# Mutating an antibody Fv against a Roseburia alcohol dehydrogenase

One glutamate, on a helix of this Roseburia alcohol dehydrogenase, is ringed by tyrosines and histidines of the starting antibody Fv. Around it lie more glutamates, a second helix and a glycine-rich tail.

Target sequence: MAVFEKVVHGNLKNVIQNTDTLLKEGKHKLDFRDEYSMTSQGMDVTVRIYQRYNVIPGNSTCITLLFQDNKDGDIKIVGLSAGDEYGIFGMDLGMGARTAQECEEKLESLGGAS

Starting Fv: VH: QVQLQESGPGLVKPSETLSLTCTVSGFSDSSYLWHWVRQAPGKGLEWLGVIFPAGDTYYNTPFTSRLTISVDTSKNQFSLKLSSVTAADTAVYYCARMYEVKSDHWGQGTLVTVSS VL: EIVLTQSPDFQSVTPKEKVTITCRASQSVRSYLHWYQQKPDQSPKLLIKHATTLESGIPSRFSGSGSGTDFTLTINSLEAEDAATYYCQQGYVRPRTFGQGTKLEIK

Folding the sequences together gives this model.
Amino acid sequence: MAVFEKVVHGNLKNVIQNTDTLLKEGKHKLDFRDEYSMTSQGMDVTVRIYQRYNVIPGNSTCITLLFQDNKDGDIKIVGLSAGDEYGIFGMDLGMGARTAQECEEKLESLGGAS
Amino acid sequence: QVQLQESGPGLVKPSETLSLTCTVSGFSDSSYLWHWVRQAPGKGLEWLGVIFPAGDTYYNTPFTSRLTISVDTSKNQFSLKLSSVTAADTAVYYCARMYEVKSDHWGQGTLVTVSS
Amino acid sequence: EIVLTQSPDFQSVTPKEKVTITCRASQSVRSYLHWYQQKPDQSPKLLIKHATTLESGIPSRFSGSGSGTDFTLTINSLEAEDAATYYCQQGYVRPRTFGQGTKLEIK
């Protein structure tokens, strides 16, 4: 399982909208699949699931992005992707790690915390 | 295929507002993020700021009180306004889309001279 | 703000030699370090992204290495057309910052 963390300055709506735009562009587009939101102890948390189709090995991998609004002007983003051993020959080929790395690189422009 | 072109006055008087426009062609989606960068004659590159698809902007610290970046989606144009200019603001100004999503694209740059 | 310090500021080099340029960040930028080439009166041109990835259309004599705070751009057989100023740039945090530049000239 591959994971990355990032803290960015901005409001939750803008960060999510900018994330969707960045992930849909370029190589190996990440397609939005599903979203879940909750509020717990004054923090808003949104979970979004994106999917990448892998031509080789002919399967897909998912990345889950958690957006935590700390109500201080910053948003914490946690990205999680697990390898999928399903494919033509049951090979993972490191797709989970590649998906997480590519996602993190696409989100570089969101910048750091304030 | 994507082309960026800066335009605006080459000469601006001290204390006035420098105003530039970046026109984007060869690409119909204005939801990309765009940067402004400048380079004083004989000096290095200095990042000014960026505007994001959601409309939010982020500026380099020395410019937060003087710089405004905006977008006109109907014209595929991005604008830079820098108020209260001095001779220190004389530079070549570039608009750019930098490496994040697709290939790196820079305009040709436009020299703006601040002089009486 | 992350300060990027390049070394050397200037180097006069012989064609076909190997050239190395270093970039040191004042704090970790992880792998978000990029290399640009700029020739006189031209816009900067991206050579290397994310420390090691060669941009499409860039000759294979260019390579990048490093992570964290210490990075190197290598030109493995210098050609006359490589005379230019080279900049590192970090994209890890805002404000985005550039190194002061390294000017390469041909002997």
């Amino acid at each position: 399982m591959a994971v990355f963390e990032k803290v960015v300055h901005g409001n939750l709506k803008n960060v999510i909208q900018n994330t969707d735009t960045l992930l849909k562009e370029g190589k190996h587009k990440l397609d939005f699949r599903d979203e879940y939101s909750m509020t717990s102890q004054g923090m808003d948390v949104t979970v979004r699931i994106y999917q990448r189709y892998n031509v080789i090995p002919g399967n897909s991998t998912c990345i889950t992005l958690l957006f935590q609004d700390n109500k201080d002007g910053d948003i914490k983003i946690v990205g999680l992707s697990a390898g999928d051993e399903y494919g033509i020959f049951g090979m993972d080929l490191g797709m989970g790690a590649r998906t997480a790395q590519e996602c993190e690189e696409k989100l570089e422009s969101l910048g750091g915390a304030s | 295929q994507v082309q960026l072109q800066e335009s605006g006055p080459g000469l601006v008087k001290p204390s006035e507002t420098l105003s530039l426009t970046c026109t984007v062609s060869g690409f119909s989606d204005s939801s990309y993020l765009w940067h402004w960068v400048r380079q004083a004659p004989g000096k290095g590159l200095e990042w000014l700021g960026v505007i994001f698809p959601a409309g939010d902007t982020y500026y380099n610290t020395p410019f937060t009180s003087r710089l405004t970046i905006s977008v006109d989606t109907s014209k595929n144009q991005f604008s830079l306004k820098l108020s209260s200019v001095t001779a220190a603001d004389t530079a070549v100004y570039y608009c750019a889309r930098m490496y994040e999503v697709k290939s790196d694209h820079w305009g040709q740059g436009t020299l703006v001279t601040v002089s009486s | 703000e992350i300060v990027l310090t390049q070394s050397p500021d200037f180097q006069s080099v012989t064609p076909k030699e190997k050239v190395t340029i270093t970039c040191r960040a004042s704090q970790s930028v992880r792998s978000y370090l990029h290399w640009y080439q700029q020739k006189p009166d031209q816009s900067p041109k991206l050579l290397i992204k994310h420390a090691t990835t060669l941009e499409s259309g860039i000759p294979s004599r260019f390579s990048g290495s490093g992570s964290g705070t210490d990075f190197t751009l290598t030109i493995n057989s210098l050609e006359a057309e490589d005379a230019a100023t080279y900049y590192c740039q970090q994209g890890y945090v805002r404000p985005r910052t550039f190194g002061q530049g390294t000017k390469l000239e041909i002997k």

All structures here are computed, and each change in binding is a model's judgment of the interface rather than a measurement. Numbering runs sequentially along each chain, not by an antibody scheme, and the ringed glutamate is target E108. Antibody residues are marked heavy or light. Each mutant is built on and compared with the running best, initially the starting Fv.

## 1. Heavy L33→H

Q: Heavy L33, in CDR-H1, rests against target L22 and S109. What happens with histidine there?

A: Predicted affinity falls sharply, and the starting Fv remains the running best. The model cannot place the mutant reliably. A polar ring probably suits the surface at target L22 less well than leucine does.

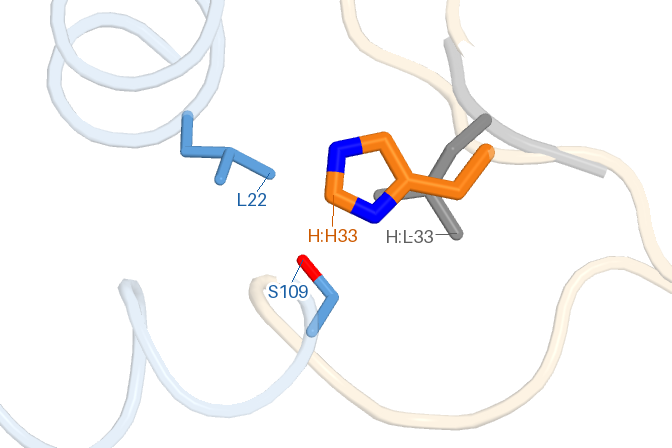
Heavy L33→H laid onto the earlier pose, with the old side chain gray, the new one orange and target L22 and S109 blue. Here and below, any dashes link polar atoms that lie close in one sampled model; the text follows the consensus of the predictions, so the two can differ.

## 2. Light Y32→I

Q: Light Y32, in CDR-L1, hydrogen-bonds to target E104 and lies against E104 and E108. How does isoleucine compare?

A: It is predicted to be very damaging and is dropped. No dependable bound structure emerges. A short, branched side chain may be unable to cover the glutamates as a flat ring does.

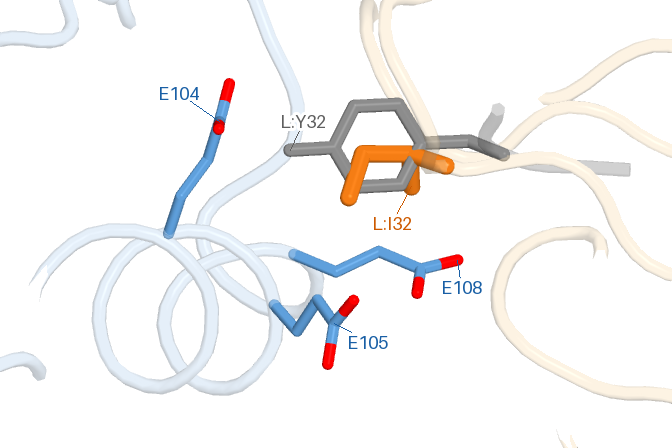
Light Y32→I beside target E104, E105 and E108.

## 3. Heavy A54→L

Q: Heavy A54, in CDR-H2, touches target N14 and Q17, and its backbone hydrogen-bonds to N18. What does a larger side chain do?

A: The predicted effect is strongly negative, so alanine stays. The model settles on no clear binding arrangement. With the backbone so near the target helix, there is probably no room for leucine.

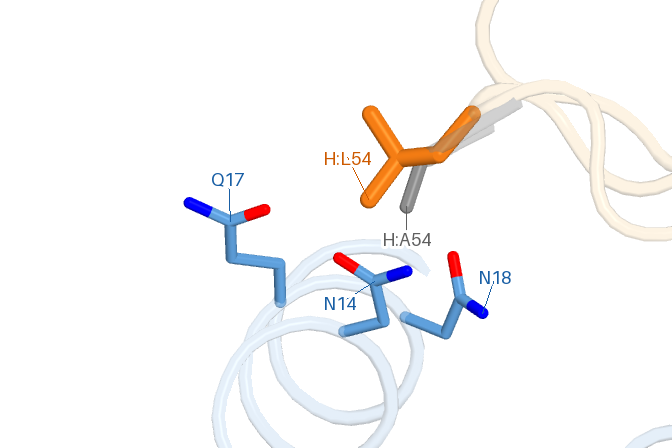
Heavy A54→L beside target N14, Q17 and N18.

## 4. Light Y92→N + R94→Y

Q: In CDR-L3, light Y92 grazes target K6, G111 and G112, while light R94 hydrogen-bonds to the target L110 backbone and touches G111. What follows from changing both?

A: Predicted affinity rises, and this mutant becomes the running best. Light N92 forms a backbone-to-backbone hydrogen bond with target G112. Light Y94 bonds to the target S109 backbone and lies along S109, L110 and G111. Elsewhere, heavy F52 loses target S109, and light R30 nears the like charge of target K6. A closer fit to the tail may explain the gain, but neither mutation can be credited alone.

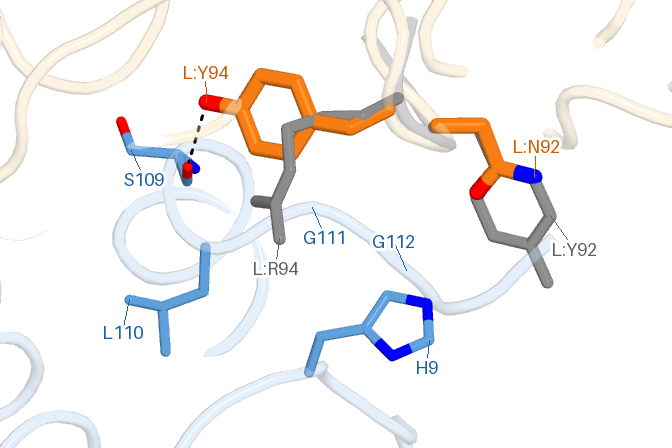
Light Y92→N + R94→Y with target H9 and S109 through G112.

## 5. Light Y32→R

Q: In the running best, light Y32 leans on target E108. How does arginine fare among these glutamates?

A: The mutant is expected to be a much weaker binder and is set aside. Yet arginine keeps the contact and forms salt bridges with target E104 and E108. Heavy K102 also gains a bridge to target E25, while heavy E100 loses its bond to target S109. Charge pairing apparently cannot replace the ring's shape.

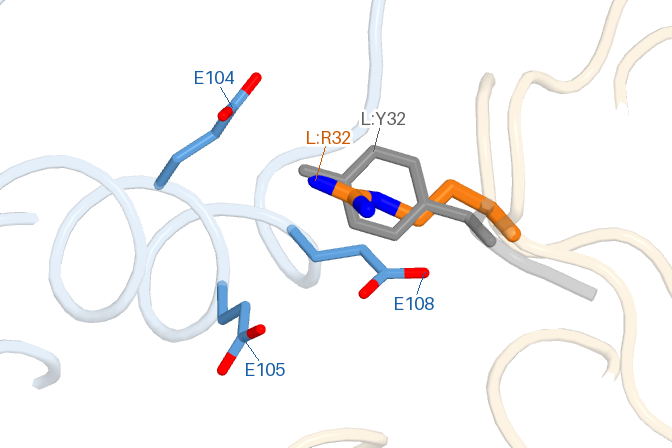
Light Y32→R beside target E104, E105 and E108.

## 6. Heavy P53→R

Q: Heavy P53, in CDR-H2, sits against target T21. What is the effect of arginine?

A: The predicted effect is negative, and proline stays. Arginine only brushes target N18 and T21. Heavy F52 and Y58 gain contacts, but heavy A54 loses target Q17 and heavy D56 loses target N14. Proline may hold the loop in a shape that matches this helix.

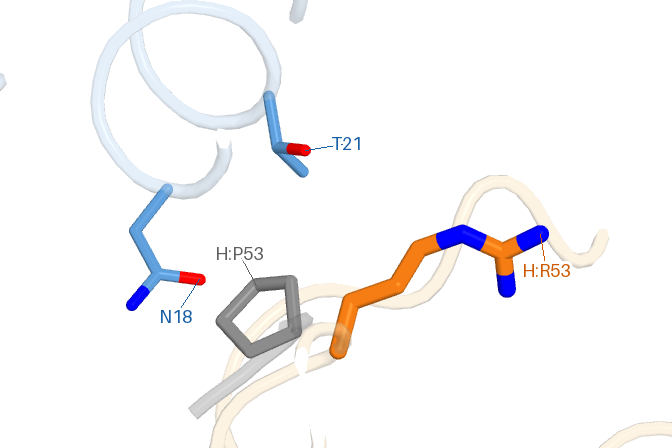
Heavy P53→R beside target N18 and T21.

## 7. Heavy E100→P

Q: Heavy E100, in CDR-H3, hydrogen-bonds to target S109. What happens when it becomes proline?

A: The mutation is predicted to be advantageous and joins the running best. Proline rests on target E108, and heavy V101 now meets target E105. Removing a negative charge beside an acidic helix plausibly outweighs the lost hydrogen bond.

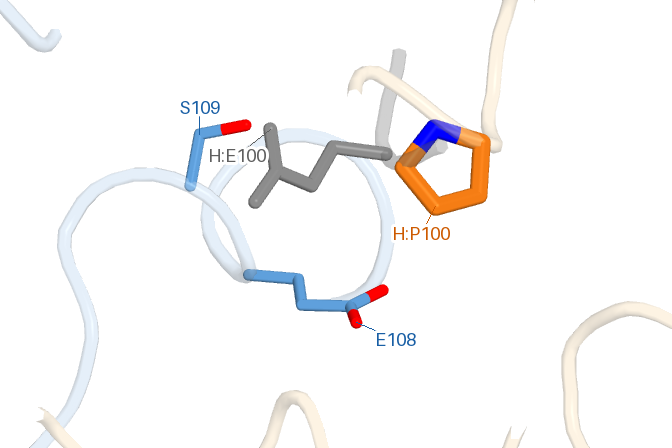
Heavy E100→P beside target E108 and S109.

## 8. Heavy L33→S

Q: Heavy L33 now contacts target S109. How does a small, polar serine compare?

A: Predicted affinity falls steeply, so leucine is retained. The model finds no trustworthy placement. Taken with histidine, this suggests that the position needs nonpolar bulk.

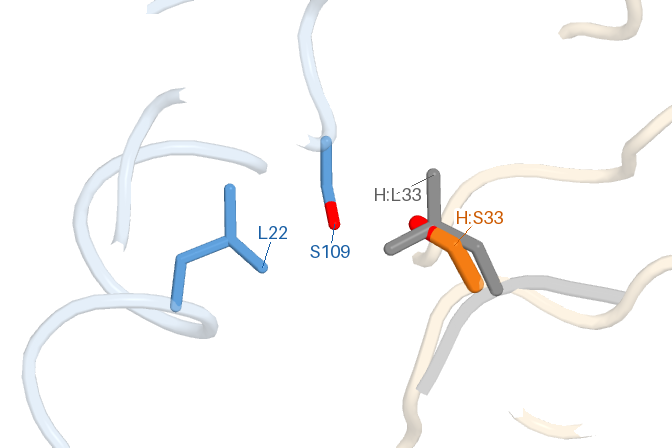
Heavy L33→S beside target L22 and S109.

## 9. Heavy P100→K + light N92→S

Q: Heavy P100 rests on target E108, and light N92 bonds backbone to backbone with target G112. What do lysine and serine do together?

A: The pair is predicted to be tolerated, with no clear gain, and the running best stands. Serine keeps the backbone bond. Lysine scarcely reaches target E108, and neighbouring contacts shift. Unless the mutations offset each other, losing the acid at heavy 100 may matter more than having proline.

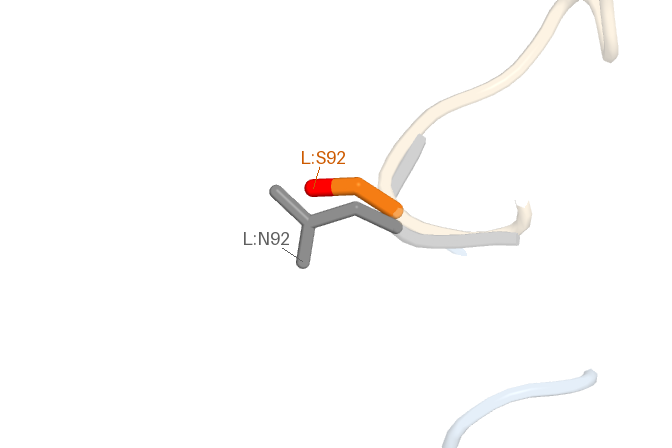
Light N92→S, with no target residue near enough to be drawn.

## 10. Light Y94→V

Q: Light Y94 bonds to the target S109 backbone and covers S109, L110 and G111. What does valine do here?

A: Valine is predicted to be severely damaging and is not kept. The bound arrangement becomes uncertain. Branching right beside the backbone, with little reach beyond, may fit poorly against the tail.

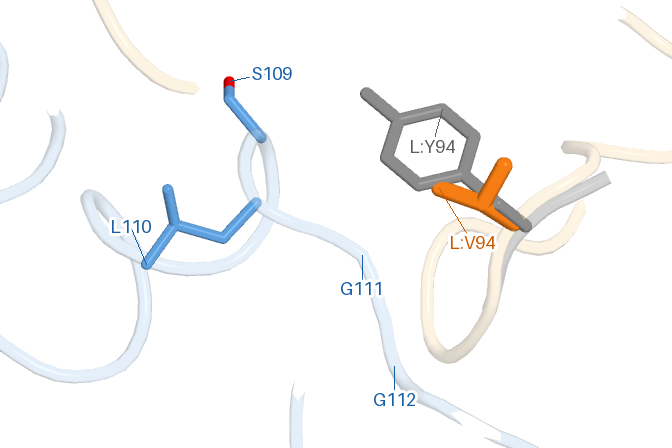
Light Y94→V with target S109 through G112.

## 11. Light R96→N

Q: Light R96, in CDR-L3, hydrogen-bonds to the backbone of target E108. How does asparagine fare?

A: This mutant is expected to be a weaker binder, so arginine remains. Asparagine makes no lasting contact with the target, probably because it is too short.

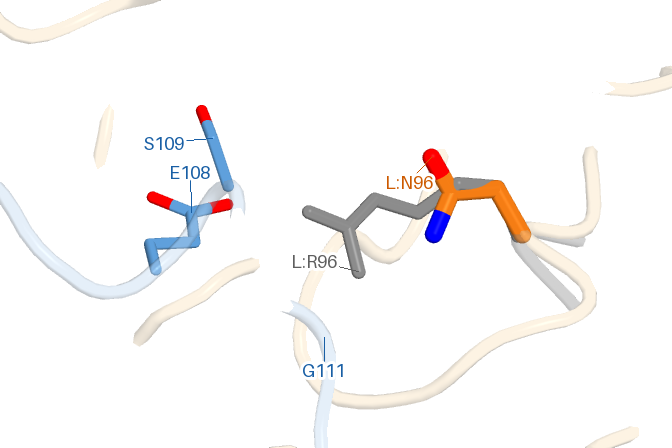
Light R96→N with target E108, S109 and G111.

## 12. Light Y94→L

Q: Light Y94 still lies along target S109 through G111, bonded to the S109 backbone. What about leucine?

A: The predicted effect is positive, giving a new running best. Leucine touches target H9 and G111, and its backbone hydrogen-bonds to that of G112. It branches one carbon farther out than valine and is smaller than tyrosine, which may let the backbones pair.

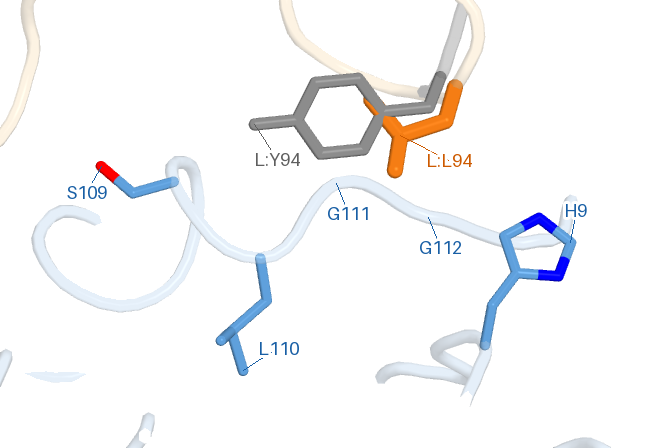
Light Y94→L with target H9 and S109 through G112.

## 13. Light S31→K

Q: Light S31, in CDR-L1, has no consistent contact with the target. What does lysine change?

A: Predicted affinity rises, and lysine is carried forward. It lies against target E105 and forms a salt bridge with it. Heavy Y32 also gains contact with target L22, and heavy K102 with target E25. Length and positive charge likely let lysine engage an acid beyond serine's reach.

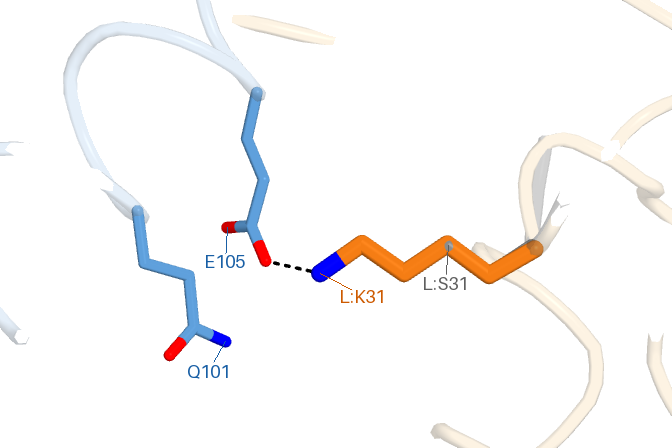
Light S31→K beside target Q101 and E105.

## 14. Heavy Y58→P + V101→L

Q: Heavy Y58, in CDR-H2, touches target H9, and heavy V101, in CDR-H3, sits among target L22, E25 and K106. What happens when both are replaced?

A: The combination is predicted to be damaging and is dropped. Neither new residue holds a contact, and heavy Y32 loses target L22. Proline may lack the reach and leucine may fit poorly, but their effects cannot be separated.

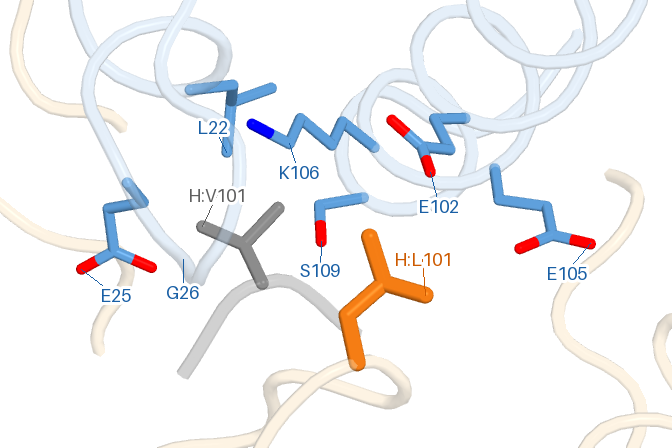
Heavy V101→L among target residues including L22, E25 and K106.

## 15. Light Y32→D

Q: Light Y32 continues to lean on target E108. What is expected of aspartate?

A: A far weaker binder is expected, and the running best is unchanged. No reliable complex is modelled. Aspartate removes the ring and is probably repelled by the nearby target glutamates.

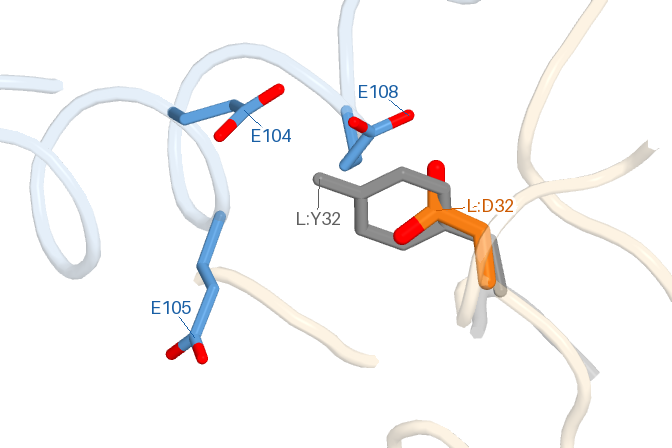
Light Y32→D beside target E104, E105 and E108.

## 16. Light L94→Y

Q: Light L94 touches target H9 and G111 and pairs with the G112 backbone. With light K31 present, what does returning to tyrosine do?

A: Predicted affinity falls, so leucine stays. Tyrosine recovers its bond to the target S109 backbone but gives up H9 and G112. Heavy-chain contacts also rearrange, with heavy P100 leaving target E108. The result again suggests that pairing with the tail matters.

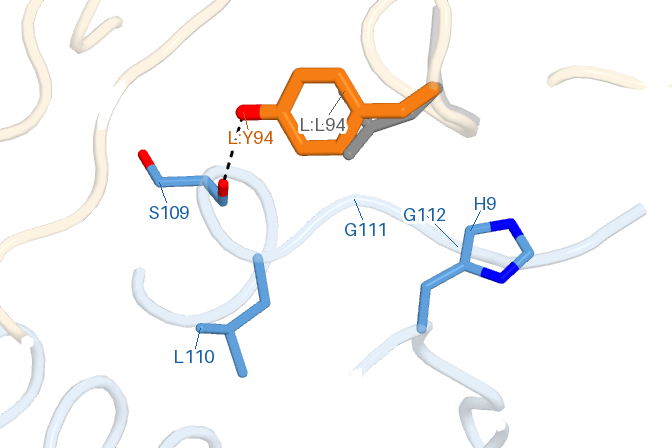
Light L94→Y with target H9 and S109 through G112.

## 17. Light Y32→F

Q: Light Y32 rests on target E108. What happens without its hydroxyl?

A: The predicted effect is about neutral, and the running best keeps tyrosine. Phenylalanine makes the same contact, though light V93 loses target G112. Set against isoleucine, arginine and aspartate, this points to the aromatic ring as the important feature.

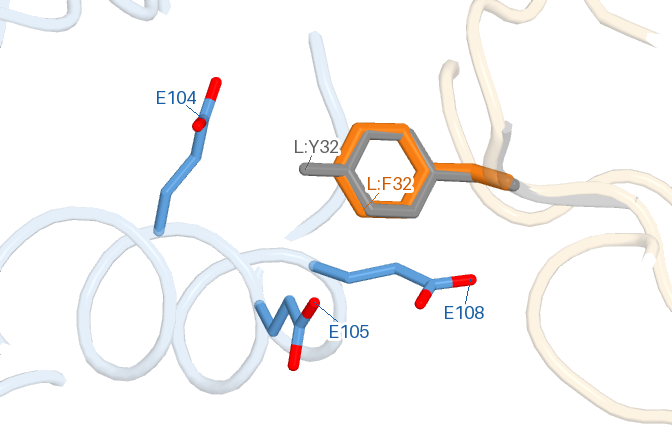
Light Y32→F beside target E104, E105 and E108.

## 18. Light L94→N

Q: Light L94 meets target H9 and G111 and bonds to the G112 backbone. How does polar asparagine compare?

A: It is predicted to be tolerated, with little change, and leucine is kept. Asparagine loses target H9, preserves the G111 and G112 contacts and bonds to the L110 backbone. Heavy P100 and light R96 gain hydrogen bonds to target S109 and E108, respectively. Leucine and asparagine branch alike, so shape probably counts for more here than hydrophobicity.

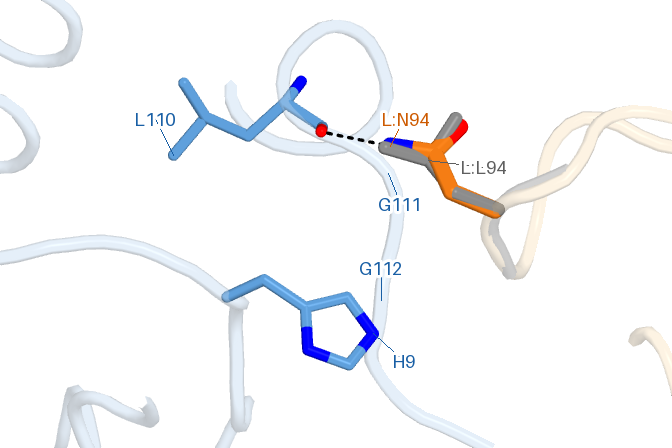
Light L94→N with target H9, L110, G111 and G112.

## The overall best

Mutant 13 ranks highest and is expected to be a much stronger binder than the starting Fv, with a confidently modelled interface. It carries heavy E100→P + light S31→K + light Y92→N + light R94→L.

Final Fv: VH: QVQLQESGPGLVKPSETLSLTCTVSGFSDSSYLWHWVRQAPGKGLEWLGVIFPAGDTYYNTPFTSRLTISVDTSKNQFSLKLSSVTAADTAVYYCARMYPVKSDHWGQGTLVTVSS VL: EIVLTQSPDFQSVTPKEKVTITCRASQSVRKYLHWYQQKPDQSPKLLIKHATTLESGIPSRFSGSGSGTDFTLTINSLEAEDAATYYCQQGNVLPRTFGQGTKLEIK

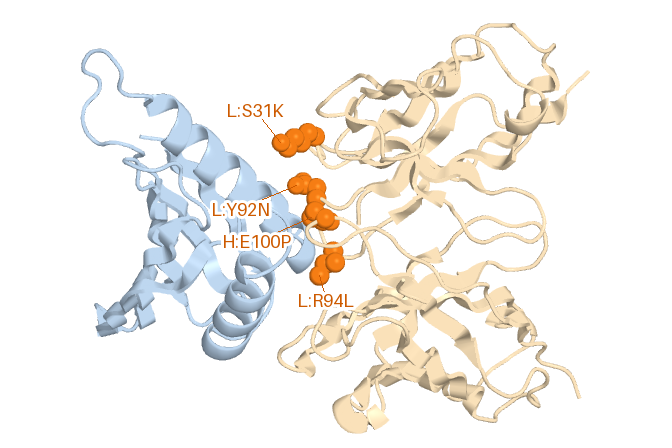
The final complex, with the target pale blue, the Fv pale orange and side chains that differ from the start as orange spheres.

## What this target wants

Along the acidic helix, the predictions favor an aromatic ring at light 32 against target E108, which light H34 and H50 also hold by hydrogen bonds. Positive side chains belong beside that ring, where light R30 and K31 pair with target E104 and E105. A non-acidic residue such as proline is favored at heavy 100, and arginine over asparagine at light 96.

At the tail, the models favor backbone hydrogen bonds from light 92 and 94 to target G112, with leucine or asparagine at light 94. On the other helix, they favor nonpolar heavy L33 and compact heavy P53 and A54. Heavy Y58 and V101, tested only together, are also worth retaining.

The predictions argue against non-aromatic residues at light 32, even one that makes salt bridges, and against polar residues at heavy 33. They also disfavor long side chains at heavy 53 and 54, and valine or, less severely, tyrosine at light 94.